# Reading side-chain swaps in a minibinder for an SCP domain protein

The target surface covered by this binder is a patchwork of loops, strands and helices, where aromatic rings lie among small residues and polar side chains. It belongs to an SCP domain-containing protein from Chloroflexota, and the binder is a three-helix miniprotein of 82 residues.

Target sequence: MTKFRQILFIYVLLSLATVTNLATRVNADTLPNKVYLPIVLNPPCLTAAEEAQLAQLLGQDPQQQRPSLTCNYILAQVARDRAADMAERKYFSHVNPDGYGPNYLVEQAGYVLPDYYGDDPKANYIESIAAGNSTATATWQQQWMNSPSHREHLLGLNDFYKNQIEYGIGYAYDPDSPYKYYWVVITAQPGP

Starting binder sequence: SEEEIEAIRKEILVQIEILRYMLKELEKEIKEDGGDPEKLRIVEITREYLEYVENNIEDFSLETLQIIYQINVVLINAVLQS

Modelled complex:
């Protein structure tokens, strides 16, 4: 057996052990045609195919516990800005190089969080990030759904996250960045 | 088709660039955390795999290229999550 076949065999076995349930993939062609955004009442939130694909995976996952998910324009803009900023300034973290986390950034953009989210400028109670895969499907299935903390956030697996019924999605591609492809999902509970 | 083969080659070469950067950062973290020789060996084996794929990229069939692409998707997840 050549060195390549040995290496390939090892990584195939490791990937099989870490692969999430692919048999439950949702085929968009089999979904009800009545799923639509309330575009008449709000400006479009999803500005790229990659954002729309990720929104579908987020909202249509059979394990999603939230009773609803509605795109919010402010959260969407912050999520896009986060993805672009990580690519441009070459970092991968919830806290940006200026020392601000996503809670602070959405409030600075005009989104009101509940008071009990606190006022720590570095806090993250709302954001999941990923990088390195070119498709929403690989990012959702191979990165986030293989991570317990990301599953808990994105699927709303506790009451805190389940109450976060508004979302925004960001995607950035930058060939000069370290990870090329950056993905951001923000979910938040609107304040009183 | 020849266009499909060239498209997936380009995608794999991008994946390799991403993985090399991720492995450099992972190696730095491993060394800062005591330099576990088993973890460093896994980094080295992964680099050898990437070099092998890059050096032979013109020789793989479309079917093999599709398998390599999927392996690299799994590797990106594994390295980023480690």
């Amino acid at each position: 057996m050549t060195k390549f076949r040995q290496i390939l065999f090892i990584y195939v076995l490791l990937s099989l052990a870490t692969v999430t349930n692919l048999a439950t993939r949702v085929n968009a062609d089999t979904l009800p045609n009545k799923v639509y955004l309330p575009i008449v009442l709000n400006p479009p939130c999803l500005t790229a195919a990659e954002e729309a694909q990720l929104a579908q995976l987020l909202g249509q996952d059979p394990q999603q516990q939230r009773p609803s998910l509605t795109c919010n324009y402010i959260l969407a803009q912050v999520a896009r800005d986060r993805a672009a900023d990580m690519a441009e300034r070459k970092y991968f973290s919830h806290v940006n190089p200026d020392g601000y986390g996503p809670n602070y950034l959405v409030e600075q953009a005009g989104y009101v969080l509940p008071d009990y989210y606190g006022d720590d400028p570095k806090a993250n109670y709302i954001e999941s990030i990923a990088a390195g895969n070119s498709t929403a499907t690989a990012t959702w299935q191979q990165q986030w759904m293989n991570s317990p903390s990301h599953r808990e956030h994105l699927l709303g697996l506790n009451d805190f996250y389940k109450n976060q019924i508004e979302y925004g999605i960001g995607y950035a591609y930058d060939p000069d960045s370290p990870y090329k492809y950056y993905w951001v999902v923000i979910t938040a509970q609107p304040g009183p | 088709s020849e266009e499909e083969i060239e498209a997936i080659r380009k995608e794999i070469l991008v994946q390799i660039e991403i993985l090399r950067y991720m492995l450099k950062e992972l190696e730095k973290e491993i060394k800062e955390d005591g330099g576990d020789p088993e973890k460093l060996r896994i980094v080295e084996i992964t680099r050898e795999y990437l070099e092998y794929v890059e050096n032979n990229i013109e020789d793989f069939s479309l079917e093999t290229l599709q398998i390599i692409y999927q392996i690299n998707v799994v590797l990106i997840n594994a390295v980023l999550q480690s």

All structures here, and the effect of every swap, come from computation and have not been measured. Each variant is built on the best design so far, the incumbent, and compared with it. Residues belong to the binder unless identified as the target's.

## 1. What do V73I and L80I do together?

Prediction: The modelled interaction is about as strong as before, so the starting design remains the incumbent. In helix 3, Val73 rests on target Gln142, and the larger isoleucine also reaches target Ala138. In the C-terminal loop, Ile80 keeps leucine's contacts with target Phe92 and Ala131. The binder shifts, and target Tyr11 loses its hydrogen bond with Thr46 and its packing with Leu75, which may offset any gain.

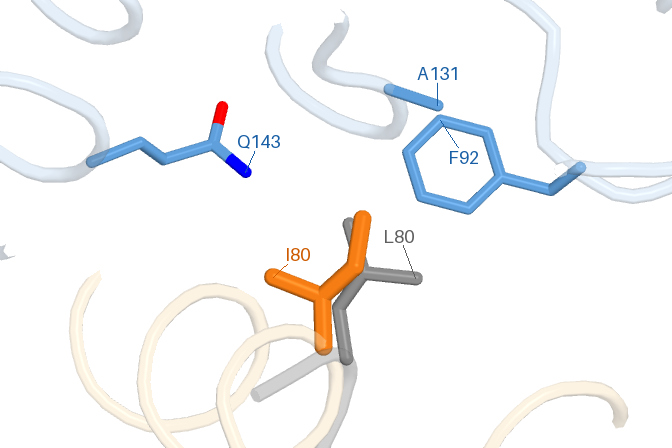
L80I beside target Phe92, Ala131 and Gln143, with the old side chain in gray, the new one in orange and target residues in blue. Here and below, any dashes link polar atoms that lie close in one sampled model; the text counts only contacts that most of the models share.

## 2. How does the charge reversal E48K fare?

Prediction: The variant comes out ahead, and E48K is carried forward. Glu48, in helix 2, only grazes target Lys3, while Lys48 has no lasting contact with the target. The binder repositions and Leu75 leaves target Tyr11. These contacts do not explain the improvement.

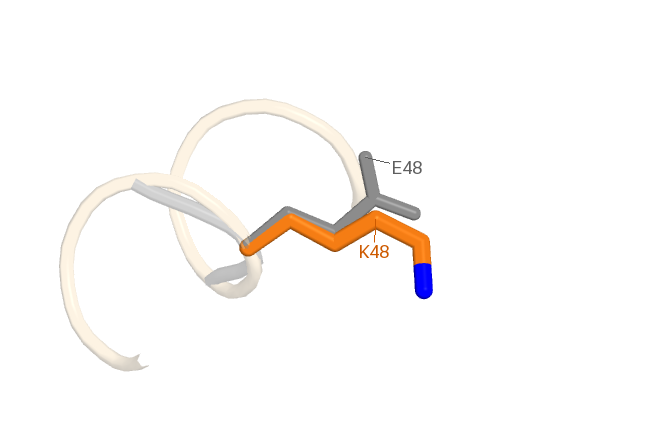
E48K, with the old binder laid onto the new pose and no target residue close enough to draw.

## 3. What follows from L26V?

Prediction: Predicted affinity holds about level, and the swap is not kept. Leu26 in helix 1 has no regular target partner, and valine just brushes target Ile7. As the pose adjusts, the Leu80 backbone forms hydrogen bonds with target Ala131 and Gln143, and Gln81 settles against that same glutamine. Leu80 also loses target Phe92, so the interface is rearranged without a net benefit.

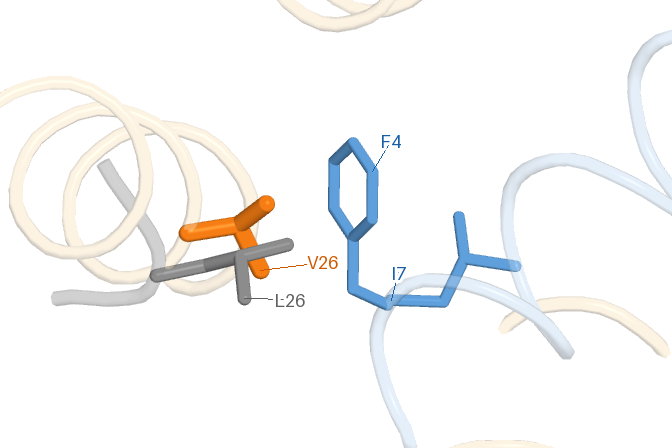
L26V with target Phe4 and Ile7.

## 4. What happens with I18W and I76H?

Prediction: The pair underperforms badly in silico and is dropped. In the incumbent, Ile18 of helix 1 lies against target Gly132, Tyr179 and Lys180, and Ile76 of helix 3 meets the same glycine. The variant cannot be placed reliably. Glycine lets side chains approach the backbone closely, so a bulky tryptophan or polar histidine may fit poorly there, though their effects cannot be separated.

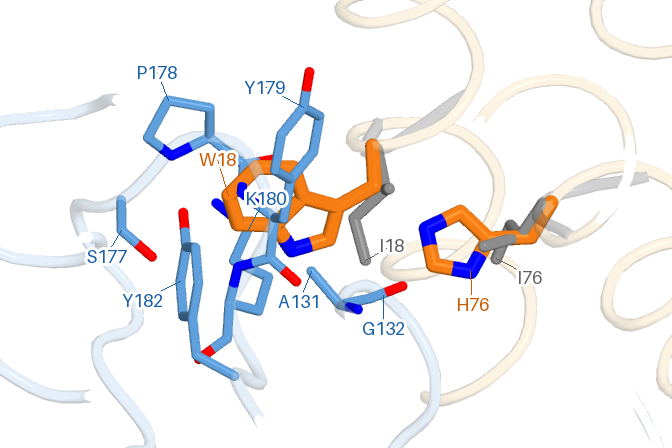
I18W and I76H laid onto the earlier pose, near target Gly132, Tyr179 and Lys180.

## 5. How do I18Y and I67N compare with the incumbent?

Prediction: The modelled interaction gets much weaker, and neither swap is retained. Ile18 normally fits against target Gly132, Tyr179 and Lys180, whereas Ile67 in helix 3 makes no consistent contact. No dependable pose emerges for the variant. Crowding by a ring at position 18 is again plausible, but asparagine, a poor helix former, could also unsettle helix 3.

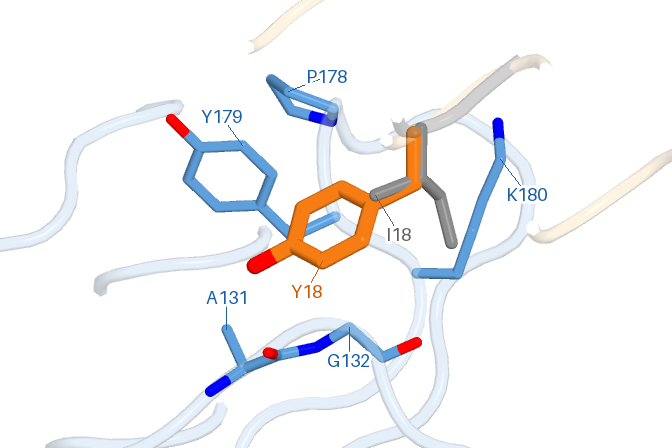
I18Y laid onto the earlier pose, near target Gly132, Tyr179 and Lys180.

## 6. What is the effect of L80A?

Prediction: Predicted affinity falls, so Leu80 stays. In the incumbent this loop residue spans target Phe92, Ala131 and Tyr179; with alanine, the binder's placement becomes uncertain. A methyl group is probably too short to cover this hydrophobic patch and reach its aromatic rings.

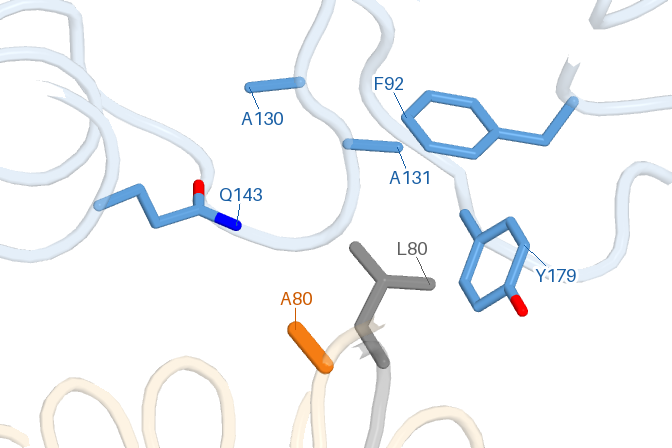
L80A with target Phe92, Ala131 and Tyr179.

## 7. Where do E17Q and N77K lead?

Prediction: This variant finishes far behind and is set aside. Glu17 in helix 1 lies along target Lys180 and forms a salt bridge with it. Asn77 in helix 3 hydrogen-bonds to the backbone of target Gln142 and sits against target Gln142 and Gln143. The variant has no trustworthy pose, but glutamine lacks the charge for the bridge and lysine lacks asparagine's short amide. Either change could contribute.

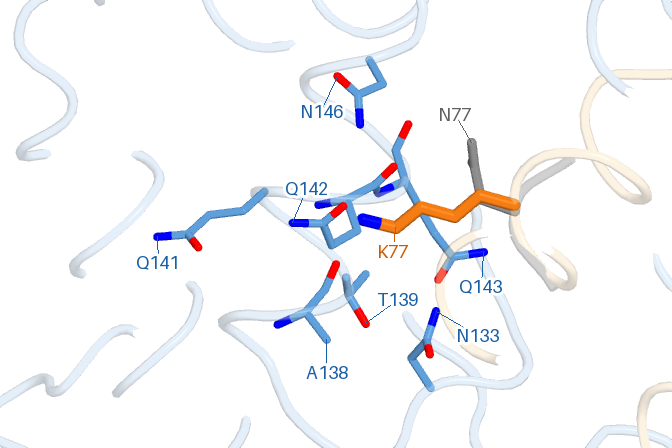
N77K laid onto the earlier pose, near target Gln142, Gln143 and Asn146.

## 8. What does Q70Y do?

Prediction: The variant performs about like the incumbent in silico and is not adopted. Although the pose moves, neither glutamine nor tyrosine at this helix 3 position holds a contact with the target. The added ring apparently finds nothing to settle on.

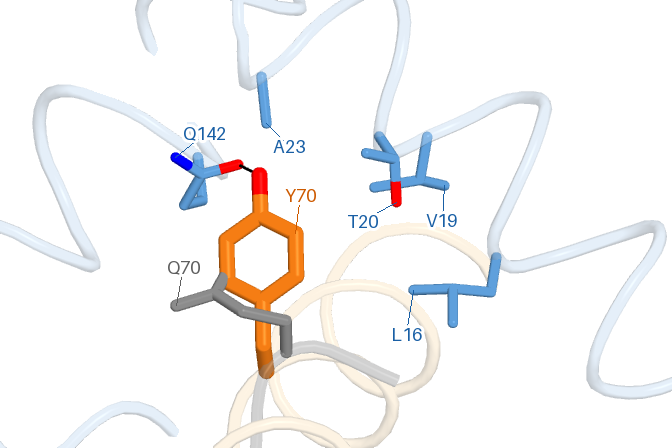
Q70Y with target Leu16, Val19 and Gln142.

## 9. How does the interface respond to I18V?

Prediction: The modelled interaction gets weaker, and Ile18 is retained. Valine, shorter by a carbon, still meets target Tyr179 and Lys180 but no longer reaches target Gly132. A new hydrogen bond from Glu11 to target Ser134 does not make up the difference. Taken with the paired aromatic swaps, this suggests a narrow size preference at position 18.

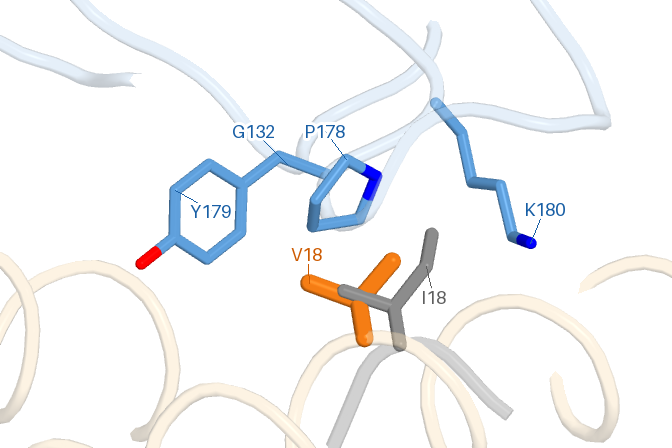
I18V with target Gly132, Tyr179 and Lys180.

## 10. What comes of I67M?

Prediction: There is little change in predicted affinity, and the incumbent stands. Ile67 has no stable partner on the target, while the flexible methionine reaches from helix 3 to target Val19 in a shifted pose. An extra hydrophobic contact does not necessarily improve a design.

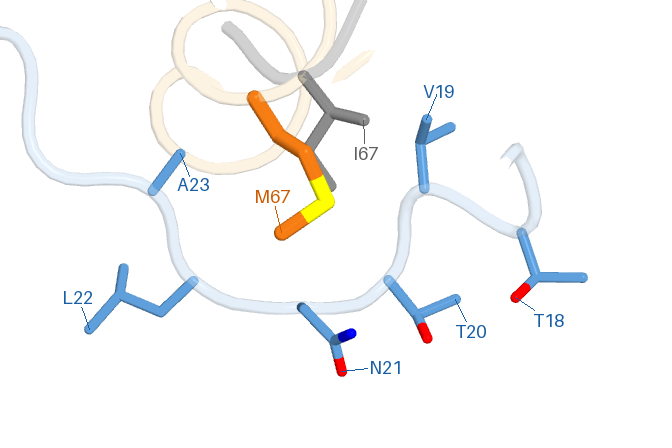
I67M with target Thr18, Val19 and Thr20.

## 11. How do Y21F and I42W fare together?

Prediction: They underperform in silico, and both are left behind. Tyr21 in helix 1 leans on target Pro178 and Tyr179, and Ile42 in helix 2 on target Leu8. The variant's pose is too uncertain to assign new contacts. The cost could come from removing tyrosine's hydroxyl, from adding tryptophan's bulk, or from both.

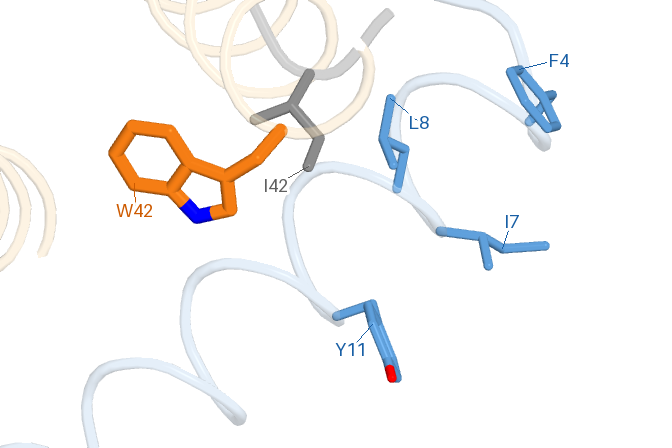
I42W with target Phe4, Ile7, Leu8 and Tyr11.

## 12. What happens when M22G accompanies V73I?

Prediction: Predicted affinity rises sharply, and both swaps join E48K in the incumbent. Met22 in helix 1 presses against target Tyr179, which glycine only skims. Ile73 keeps valine's contact with target Gln142 and extends to target Asn133 and Ala138. The binder shifts, and Leu80 parts from target Phe92.

Removing methionine may let the binder settle where the larger Ile73 fits well. However, V73I brought no gain alongside L80I in variant 1, and neither of the present swaps is tested alone, so the credit goes to the pair.

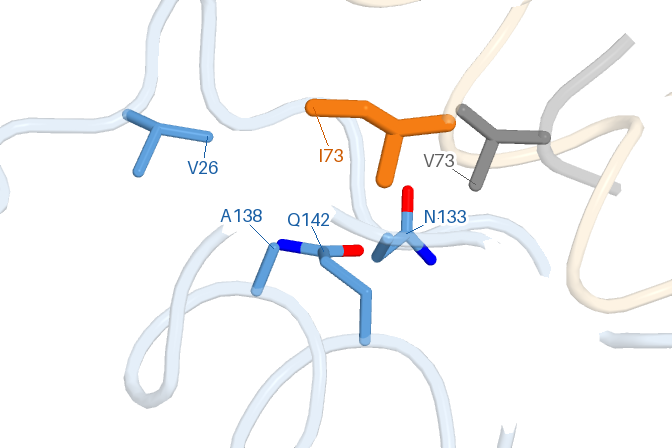
V73I with target Asn133, Ala138 and Gln142.

## 13. What is the result of E17D with Y49E?

Prediction: The variant comes out behind and is not kept. Aspartate preserves the charge of Glu17 but loses the salt bridge, scarcely reaching target Lys180. Position 49 in helix 2 has no persistent contact as either tyrosine or glutamate. The shorter reach at position 17 is a likely cause, although the pose moves and Y49E may contribute.

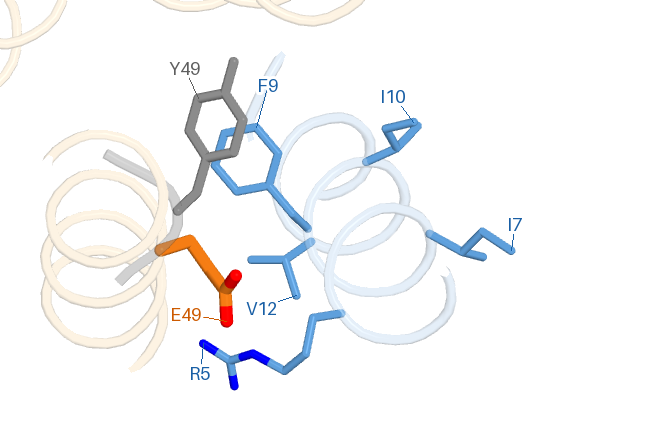
Y49E with target Arg5, Ile7 and Ile10.

## 14. What do I73T and Q81W change?

Prediction: The modelled interaction weakens greatly, leaving the incumbent in place. Threonine keeps target Gln142 but gives up isoleucine's contacts with target Asn133 and Ala138. In the terminal loop, Gln81 has no settled partner, and tryptophan merely grazes target Phe92. The altered pose brings Tyr52 onto target Phe4 and Ile71 onto target Val12. The smaller, polar Thr73 probably fills its site less well, but Trp81 may share responsibility.

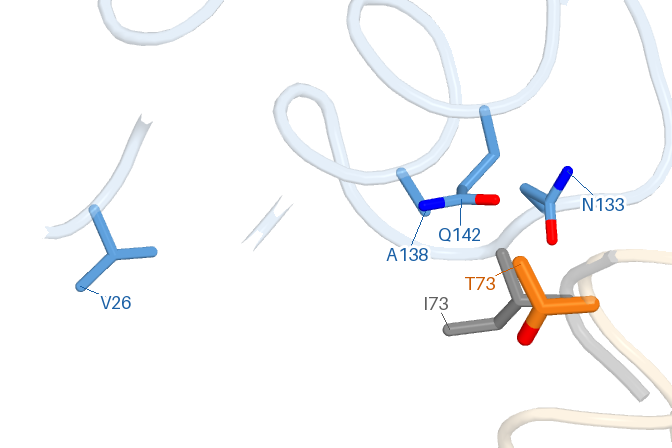
I73T with target Asn133, Ala138 and Gln142.

## 15. How does Y69I perform?

Prediction: Computed affinity falls steeply, so Tyr69 stays. This helix 3 tyrosine makes only glancing contact with target Ser134, and isoleucine makes none that persists. So small a difference does not account for the drop. Since the pose shifts, the ring might help to shape or orient the binder.

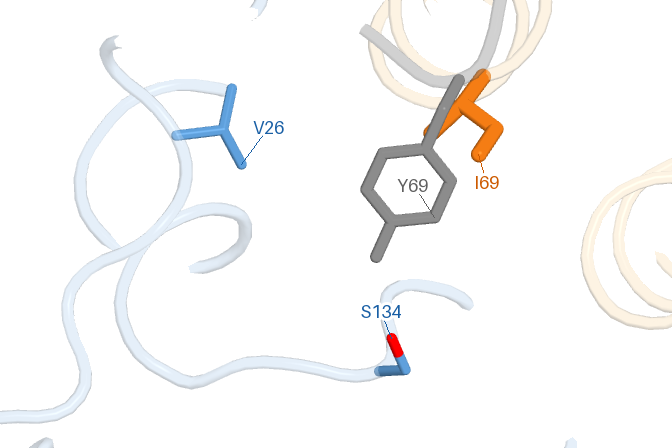
Y69I with target Val26 and Ser134.

## 16. What follows from Y49F?

Prediction: The two designs come out roughly even, and Tyr49 is kept. Where tyrosine has no steady partner, phenylalanine reaches from helix 2 to target Leu14, a natural match for a nonpolar ring. Meanwhile the binder moves and Glu17 loses its packing against target Lys180, so gain and loss may cancel.

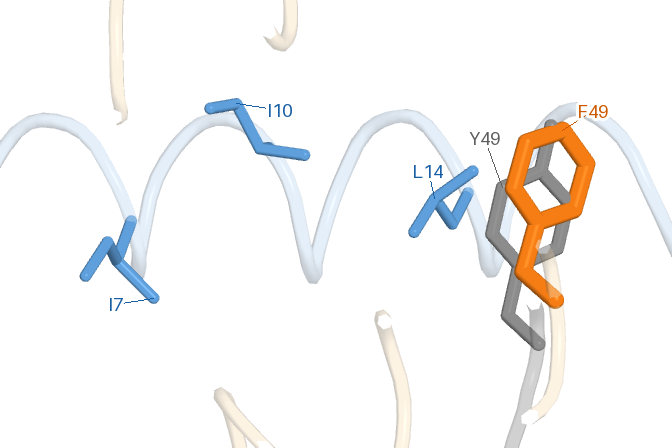
Y49F with target Ile7, Ile10 and Leu14.

## 17. What does L80I do on its own?

Prediction: It outperforms the incumbent in silico and is carried forward. Leu80 currently touches target Ala131 and Tyr179. With a shift in pose, isoleucine keeps target Tyr179 and trades target Ala131 for target Phe92.

Branching closer to the backbone may suit these aromatic rings in the present arrangement. In variant 1, where L80I with V73I made little difference, leucine already reached target Phe92. Here the swap restores a missing contact, which may explain the different outcome.

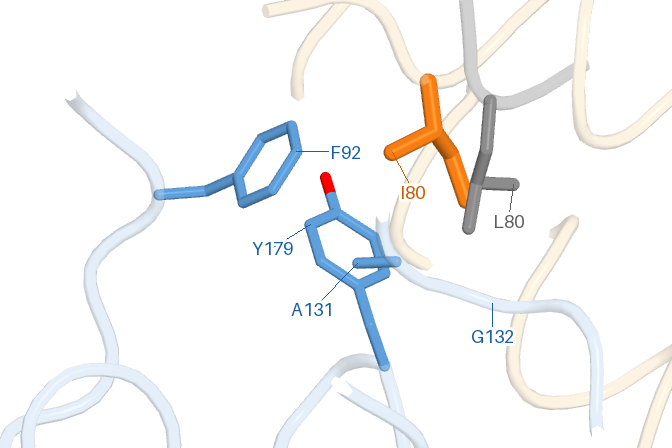
L80I with target Phe92, Ala131 and Tyr179.

## 18. What is the effect of Q66Y?

Prediction: The modelled interaction is essentially unchanged in strength, and Gln66 remains. The pose shifts, but neither side chain at this helix 3 position engages the target consistently. As at position 70, tyrosine appears to have no partner to use.

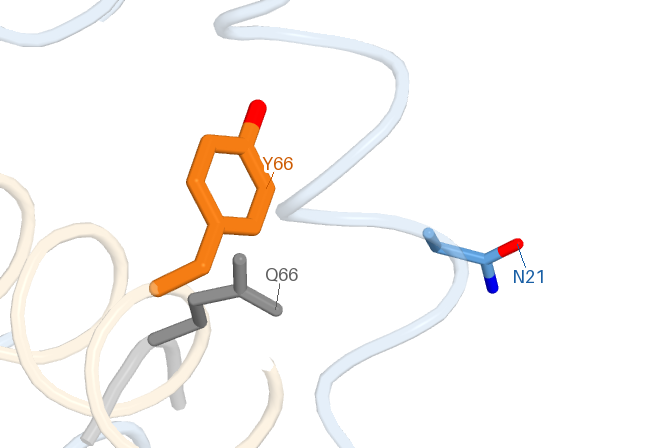
Q66Y with target Asn21.

## What this target wants from a binder

The best design overall is variant 17, which carries M22G, E48K, V73I and L80I. It comes out far ahead of the start in the prediction, and its interface is modelled with confidence.

Final binder sequence: SEEEIEAIRKEILVQIEILRYGLKELEKEIKEDGGDPEKLRIVEITRKYLEYVENNIEDFSLETLQIIYQINIVLINAVIQS

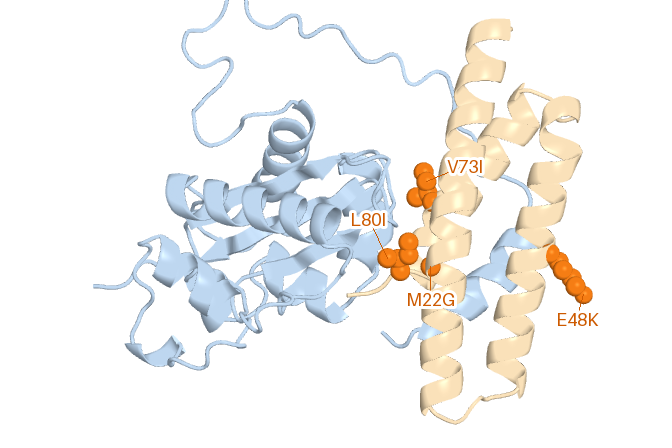
The whole final complex, with the target in pale blue, the binder in pale orange and the side chains that differ from the start as orange spheres.

On helix 1, the predictions favor a close fit to the target loop running from Pro178 to Lys180. Glu17 has the charge and length for a salt bridge with target Lys180, and Tyr21 lays its ring against target Pro178 and Tyr179, though both were changed only in paired swaps. Position 18 does best with isoleucine, which covers target Gly132, Tyr179, Lys180 and Tyr181.

On helix 3 and the terminal loop, they favor medium-sized, branched hydrophobic side chains beside well-placed polar groups. Ile73, introduced together with Gly22, fits against target Asn133, Ala138 and Gln142. Ile76 covers target Gly132 and Asn133, and Ile80 meets target Phe92 and Tyr179. The short amide of Asn77 hydrogen-bonds to the backbone of target Gln142. Ser82, which was never varied, hydrogen-bonds to target His150 and the backbone of target Ile129. Lys48 and Tyr69 are also favored, for reasons their contacts do not reveal.

The predictions argue against valine at 18, isoleucine at 69 and alanine at 80. Less directly, paired swaps warn against large rings at 18, a shorter or neutral side chain at 17, threonine at 73, histidine at 76 and lysine at 77. Tyrosine at 66 or 70, and added hydrophobic contacts from 49 or 67, bring no clear gain in predicted affinity.